Researcher: Which surface does the binder cover on our target, 6-carboxy-5,6,7,8-tetrahydropterin synthase from Acidobacteriota?

Modeller: The site takes in a strand near the C-terminus, along with neighbouring helices and loops. Every structure and outcome here is computed, and none rests on a binding measurement.

Researcher: The target sequence is MTRRYQFAASHRLHSDQLSAEENRSLYGKCNNPYGHGHNYVVEVSVRGPVDEATGRTVDIVLLDELVRREVVQPFDHRNLNAEVDAFTKAVATSENLGFEICRRLKRNWKEVFPGEWPKLEKIRIGETARNIFEVGADEIE

The starting binder, a 77-residue minibinder, is MNEYKAKLKNSDGLIIRILAKKESNEYILEIEDGGTKKTLEIKTDMSAELVVILVLKKLGLDEDDFDFRFFFRNSSQ

This is the structural model for those sequences.
């Protein structure tokens, strides 16, 4: 079962280990000092047995509350570099966003879903339909 | 060892596949472009997404013209 969420955020792709010229060459328009905004789509895939009463693998109210609290609300309308601790020192690429989202959901999973099921299966994040990063929950700690 | 599979497709239908194997600050990249295979070794602390962008730039390609699909895998399964 897959649930889809959206948020809009700005970021700057920048490395303090690179010269200004190197940053501009590598990151192009994404190195704009005032940031560069994207609409992100996050797909959260959950695995589990189907509940006969609901026909669903997951309690959608609990899942949506978890994802909104840990992912959407912290990122939506934010500058990721300035306002999200995970990106004060890490470059806010779609790859690193995907890892951070997956970590946030994994950290809070058993609090919300204490049983054996459901399990987080994977995260897919895209900035528009063109740049997609996917990570399985079992691929990271 | 971290592995990244990248599938890149541009507006002309060009498909580039990159398998990036990362260990510490070193990447071994296997790049496939229309049946041609190339191997590169890059020492960097950059993320795999950024390394792939660098490869496109070195190939003289416009990275803004590509759709990117990245898949992460921990090979120590």
């Amino acid at each position: 079962m897959t649930r889809r969420y959206q948020f809009a955020a700005s970021h700057r792709l920048h490395s303090d280990q690179l010269s200004a010229e190197e940053n501009r060459s590598l990151y192009g328009k994404c190195n704009n000092p005032y940031g560069h905004g994207h609409n992100y789509v996050v797909e959260v895939s959950v695995r589990g047995p189907v509940d006969e009463a609901t026909g669903r693998t997951v309690d959608i109210v609990l899942l949506d509350e978890l994802v909104r609290r840990e992912v959407v609300q912290p990122f939506d309308h934010r500058n990721l570099n300035a306002e999200v601790d995970a990106f004060t020192k890490a470059v806010a690429t779609s790859e690193n966003l995907g890892f951070e989202i997956c970590r946030r959901l994994k950290r809070n999973w058993k609090e919300v879903f204490p049983g054996e099921w459901p399990k987080l299966e994977k995260i897919r994040i895209g900035e528009t339909a063109r740049n997609i990063f996917e990570v399985g929950a079992d691929e990271i700690e | 060892m971290n592995e990244y599979k990248a599938k890149l497709k541009n507006s002309d239908g060009l498909i580039i596949r990159i398998l990036a194997k990362k260990e510490s600050n070193e990447y071994i990249l296997e790049i496939e472009d229309g049946g041609t295979k190339k191997t590169l070794e890059i020492k960097t602390d950059m993320s795999a997404e950024l390394v792939v962008i660098l490869v496109l730039k070195k190939l003289g390609l416009d990275e803004d013209d590509f759709d990117f699909r990245f898949f992460f895998r921990n090979s120590s399964q």

The first step makes E49->S and L50->A in the binder's helix. The start has no reliable pose, so neither residue has a known partner. Is it predicted to bind better?

Modeller: Yes, better, and this becomes the running best. S49 hydrogen-bonds to target E95, including through its backbone, while A50 rests against target L26 and Y27. Serine may suit E95 better than another acid does, and alanine may let the helix sit closer.

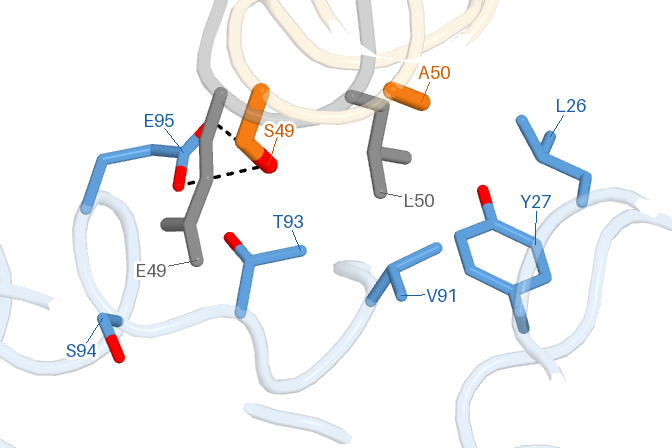
E49->S and L50->A near target L26, Y27 and E95, with old side chains gray, new ones orange and target residues blue. Throughout, dashed lines are the polar contacts of just the one model drawn; the text goes by what most predictions agree on, which may be fewer bonds.

Researcher: Next come F66->Q and F70->I. Binder F66 makes a backbone hydrogen bond to target R130, while F70 pairs backbones with target I132 and E134 and lies against F133. Tighter or looser in the model?

Modeller: Much looser, so both are dropped. No dependable pose remains. Either ring may help hold the binder's strand in place.

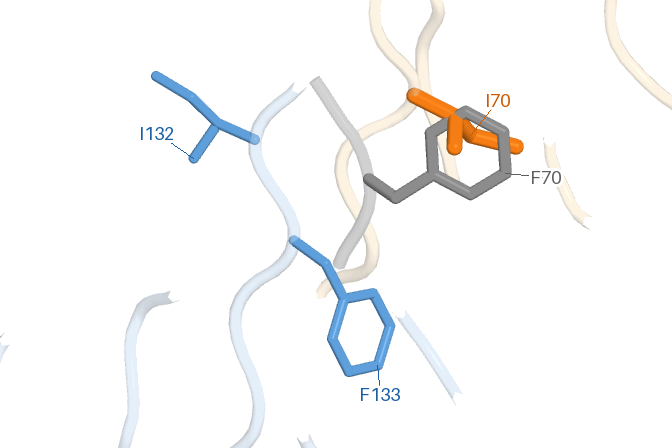
F70->I by target I132 and F133, with the variant laid onto the earlier pose.

Researcher: Binder M46, in a loop, touches target L26, and binder R69, in the strand, sits near target R124. In which direction do M46->L and R69->H push predicted binding?

Modeller: Upward, giving a new running best. L46 reaches target L18 as well as L26, and binder L54 now meets L26 too. H69 lies on target I132 and hydrogen-bonds to E134. Fuller hydrophobic packing and relief from neighbouring positive charges could both contribute.

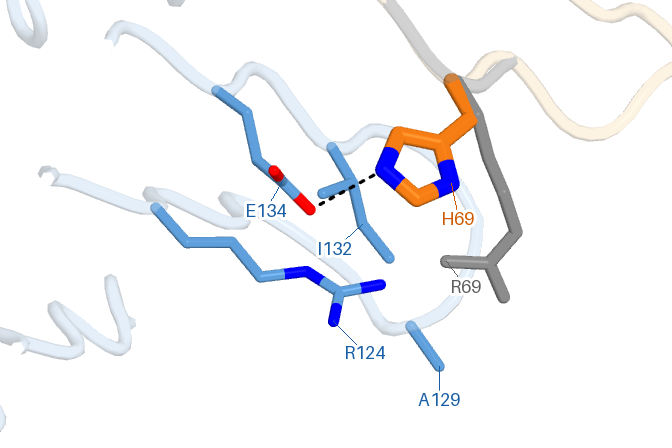
R69->H among target R124, I132 and E134.

Researcher: Binder L29 has no lasting target contact, and D64 makes a backbone hydrogen bond to target R130. Is modelled binding better after L29->F and D64->N, or not?

Modeller: Not better. It's worse, and neither is kept. N64 retains the bond and F29 stays off the target, so the contacts don't explain the decline.

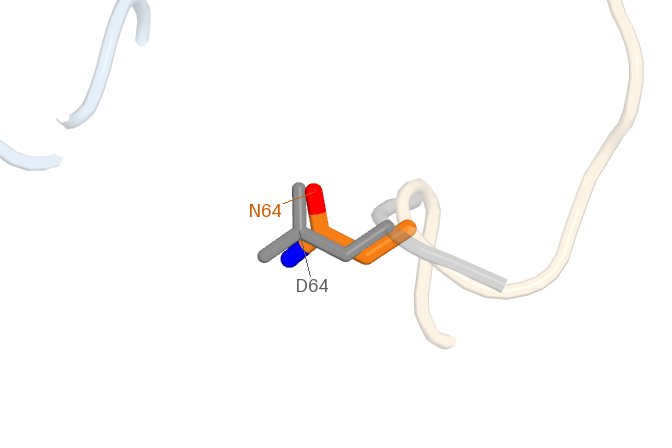
D64->N, with no target residue close enough to draw.

Researcher: Take F66->R and H69->E. Binder F66 has its backbone bond to target R130, and H69 contacts I132 and E134. Do we lose predicted affinity?

Modeller: Yes, it falls steeply, and the running best stands. The model can no longer place the binder with confidence. Arginine near target R130 and glutamate near E134 could each be repelled, though losing the F66 ring might suffice.

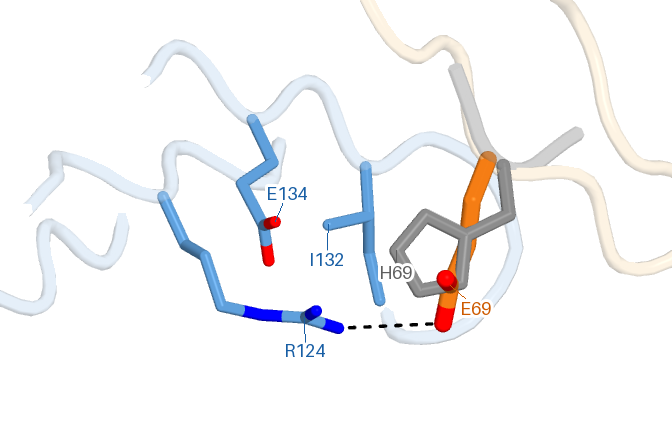
H69->E beside target R124, I132 and E134.

Researcher: Binder D45 touches target Q17, D67 forms a salt bridge with R130, and F68 pairs backbones with R130 and I132. What do D45->L, D67->E and F68->M do to computed affinity?

Modeller: Nothing meaningful, so they aren't carried forward. L45 still touches Q17, M68 preserves the pairing, and E67 contacts R130 without the salt bridge. Binder F70 gains target E95, but Y4 loses target F133, and the A48 bond to E95 and the H69 bond to E134 disappear. The intact strand pairing may cushion those losses.

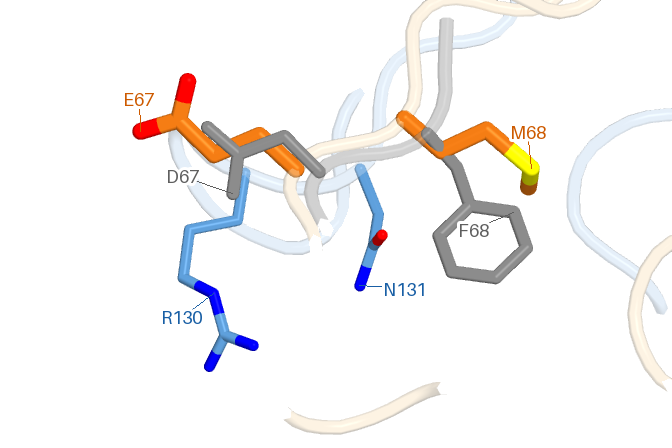
F68->M and D67->E by target R130 and N131.

Researcher: With binder D45 against target Q17 and D64 bonded to R130, do D45->N and D64->N give better predicted binding?

Modeller: No, about the same, and we keep the running best. N45 only grazes Q17, and N64 holds the backbone bond. Neither negative charge seems essential, which points to L29->F as the likelier cause of the earlier decline, perhaps through the binder's fold.

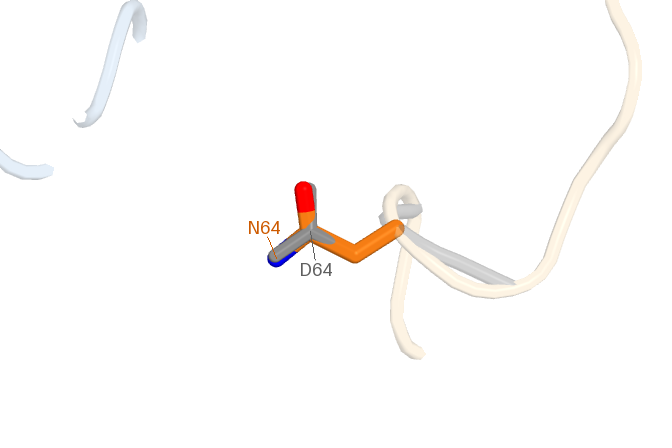
D64->N, without any target residue near enough to show.

Researcher: Binder D65 just brushes target R130, and F66 bonds to it through the backbone. Tighter or looser in the model after D65->Q and F66->L?

Modeller: Far looser, and both are discarded. There is no trustworthy pose. Leucine could make the same backbone bond, so the phenylalanine may matter for shaping the loop, although D65->Q could share the blame.

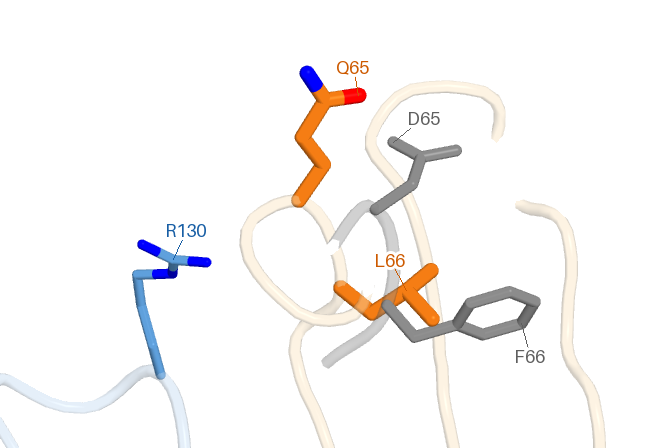
F66->L and D65->Q near target R130.

Researcher: Now A48->R, F68->L and R73->I. Binder A48 makes a backbone hydrogen bond to target E95, F68 pairs with R130 and I132, and R73 lies against E139. Which way does predicted binding move?

Modeller: Sharply downward, so none stays. The binder has no settled placement. Arginine might crowd the start of the helix despite its attraction to E95, but the edits can't be separated.

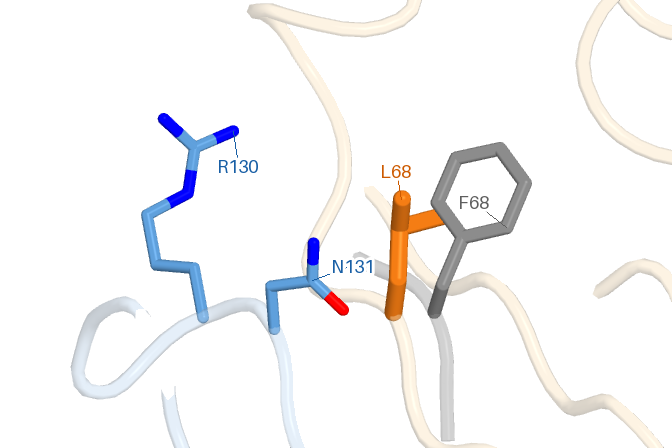
F68->L beside target R130 and N131.

Researcher: Binder L46 nestles against target L18 and L26, A48 bonds to E95, and E63 skims S25. Is computed binding better after L46->R, A48->K and E63->K, or not?

Modeller: It's much worse, and the running best is unchanged. No convincing pose emerges. A charge probably sits poorly against those leucines, and position 48 again receives a long side chain where there may be little room.

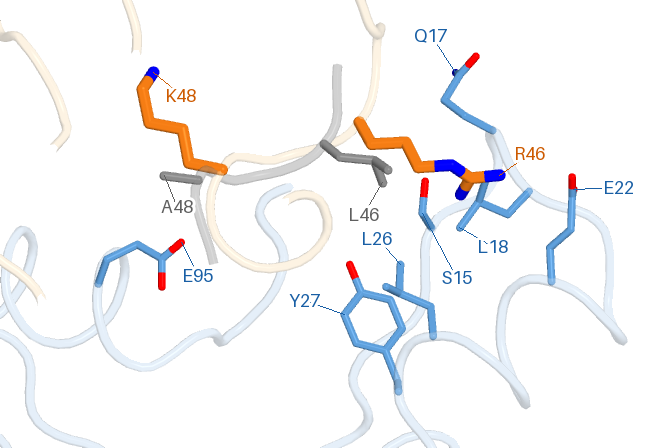
L46->R and A48->K near target L18, L26 and E95, with the variant overlaid on the earlier pose.

Researcher: Binder D64 bonds to target R130, N74 touches E139 and makes a backbone hydrogen bond to it, and Q77 has no regular partner. Do D64->N, N74->H and Q77->N cost predicted affinity?

Modeller: No, it is about level, and the edits are left behind. Both backbone bonds survive, plausibly because they need no particular side chain. H74 no longer packs against E139, N77 stays free, and binder H69 loses its bond to E134, with little net effect.

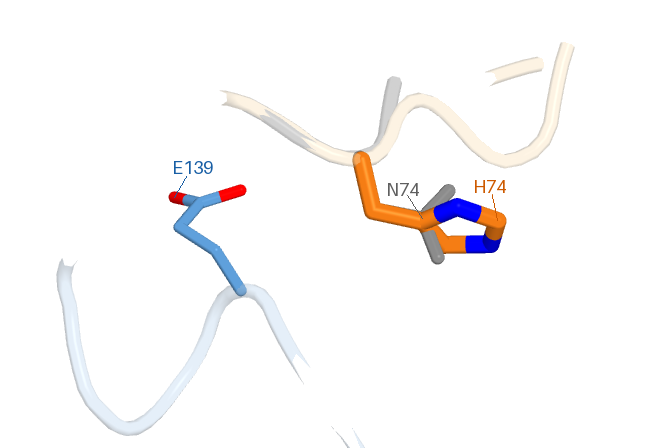
N74->H next to target E139.

Researcher: Binder L54 rests on target L26, while H69 lies on I132 and bonds to E134. What do L54->F and H69->L do to modelled affinity?

Modeller: They lower it, so neither is adopted. F54 hardly reaches L26, and L69 keeps I132 but cannot hydrogen-bond to E134 with its side chain. That bond has vanished before without a clear cost, so poorer packing at 54 may be part of the reason.

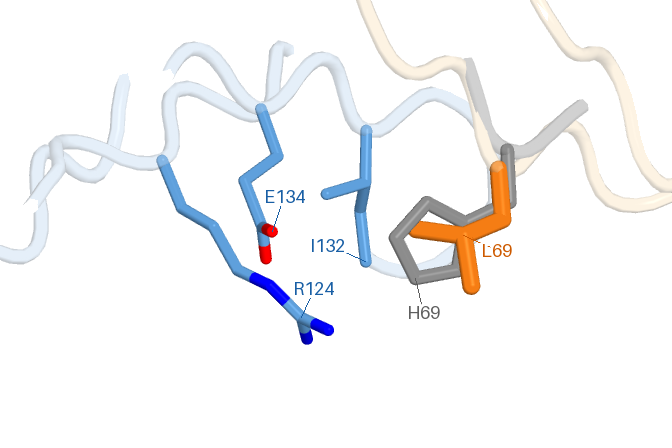
H69->L among target R124, I132 and E134.

Researcher: Binder R73 lies against target E139, and Q77 has no steady contact. Is binding predicted to improve with R73->L and Q77->N?

Modeller: No, it worsens, and the running best holds. L73 scarcely touches E139, N77 remains free, and binder Y4 loses target F133. Removing a positive charge beside E139 may hurt in this setting, though that is only an inference.

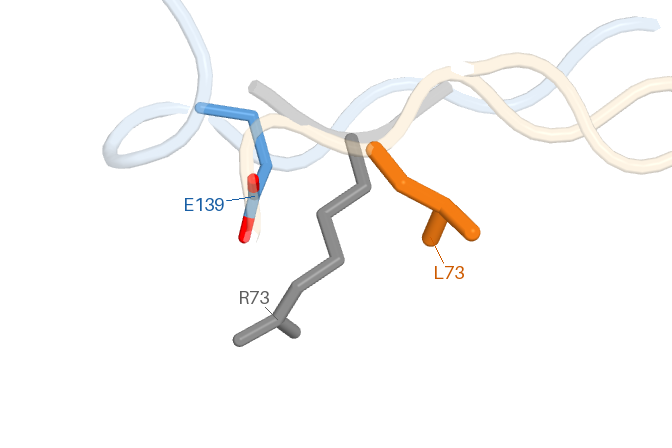
R73->L beside target E139.

Researcher: Binder I53 touches target L26, F71 lies on E134, and S75 has no consistent partner. Tighter or looser in the model after I53->K, F71->V and S75->V?

Modeller: Tighter, and all three enter the running best. K53 only brushes L26, V71 still meets E134, and V75 has no steady contact. Binder K57 gains a hydrogen bond to target S25. That bond may help, as may valine's preference for strands, but no edit is isolated.

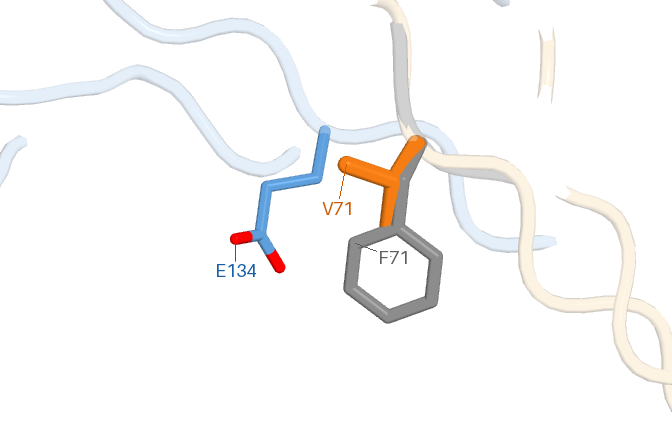
F71->V against target E134.

Researcher: Binder L46 contacts target L18 and L26, K57 bonds to S25, and V71 rests on E134. Where do L46->Y, K57->W and V71->A push computed binding?

Modeller: A long way down, so they are dropped. Y46 still meets both leucines, W57 trades the hydrogen bond for packing against S25, and A71 nearly loses E134. The lost bond, a less stable strand or the bulkier rings could each be responsible.

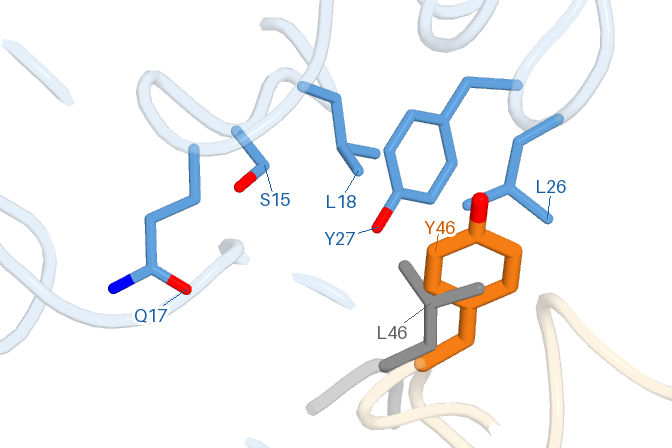
L46->Y near target L18, L26 and Y27.

Researcher: Consider F66->Y, F72->M and N74->V. Binder F66 bonds to target R130, and N74 to E139. F72 pairs backbones with E134 and packs among F99, F133, V135, E139 and I140. Is predicted binding better, or not?

Modeller: Not better. It's far worse, and none is retained. The pose becomes unreliable. Methionine may fill that largely hydrophobic patch less well than a ring, though every variant replacing F66 has also lost its pose.

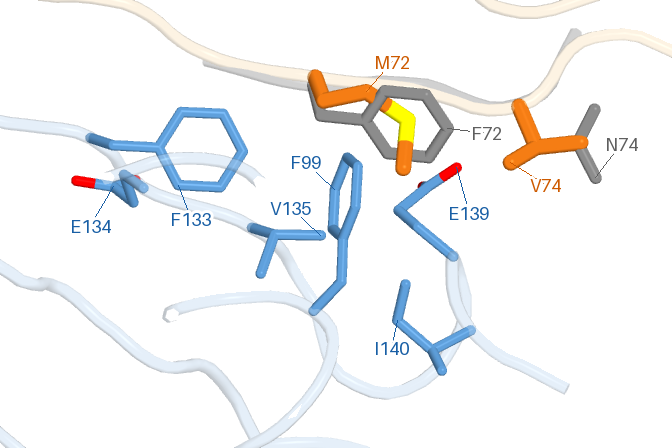
F72->M and N74->V by target F99, F133, V135, E139 and I140.

Researcher: Binder R73 and N74 both touch target E139, and N74 also makes a backbone bond to it. If we make R73->L and N74->H, do we lose predicted affinity?

Modeller: No, we gain a great deal, and both are kept. L73 only grazes E139, and H74 skims E139 and E141. Binder S49 gains target F133, F72 gains E95, and V75 gains F99, while Y4 loses F99 and F133 and F72 loses E139. The binder appears to settle differently. Earlier, R73->L was in a worse variant and N74->H in a neutral one, so the benefit probably depends on their combination or on the edits kept since.

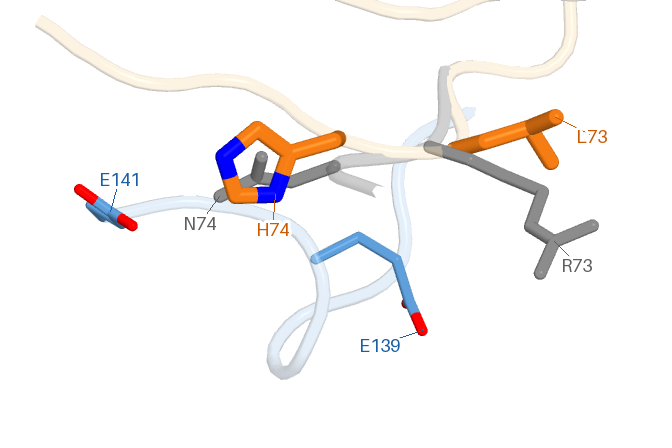
N74->H and R73->L near target E139 and E141.

Researcher: Which design is best overall?

Modeller: That last one, which has a confidently modelled interface and is predicted to bind far better than the start: MNEYKAKLKNSDGLIIRILAKKESNEYILEIEDGGTKKTLEIKTDLSASAVVKLVLKKLGLDEDDFDFHFVFLHVSQ

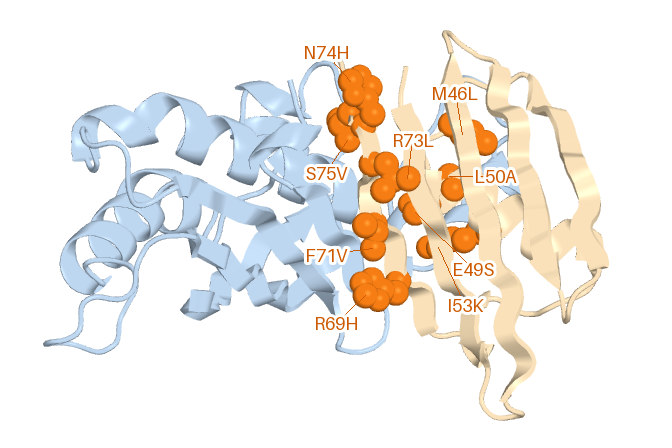
The final complex, with the target pale blue, the binder pale orange and side chains that differ from the start as orange spheres.

Researcher: So what does this target want from a binder?

Modeller: The predictions favor an extended strand whose backbone pairs with the target. Binder F68, F70 and F72 run along target R130, I132 and E134, and V75 pairs with E139 and E141. Hydrophobic side chains back this up, with F70 and F72 on target F133, and F72 and V75 on F99. Histidine suits position 69 beside target I132 and E134, valine suits 71, and L73 with H74 is favored in this background. The D67 salt bridge to target R130 seems dispensable.

Around the binder's helix, they favor leucines at 46 and 54 against target L26, small residues from 47 to 50, with S47, A48 and S49 bonding to target E95, and K57 bonding to S25.

They argue against replacing binder F66, F70 or F72, putting long basic side chains at 46 or 48, placing an acid at 69, or adding large rings at 46, 54 or 57. Each warning comes from combined edits, so the individual blame remains uncertain.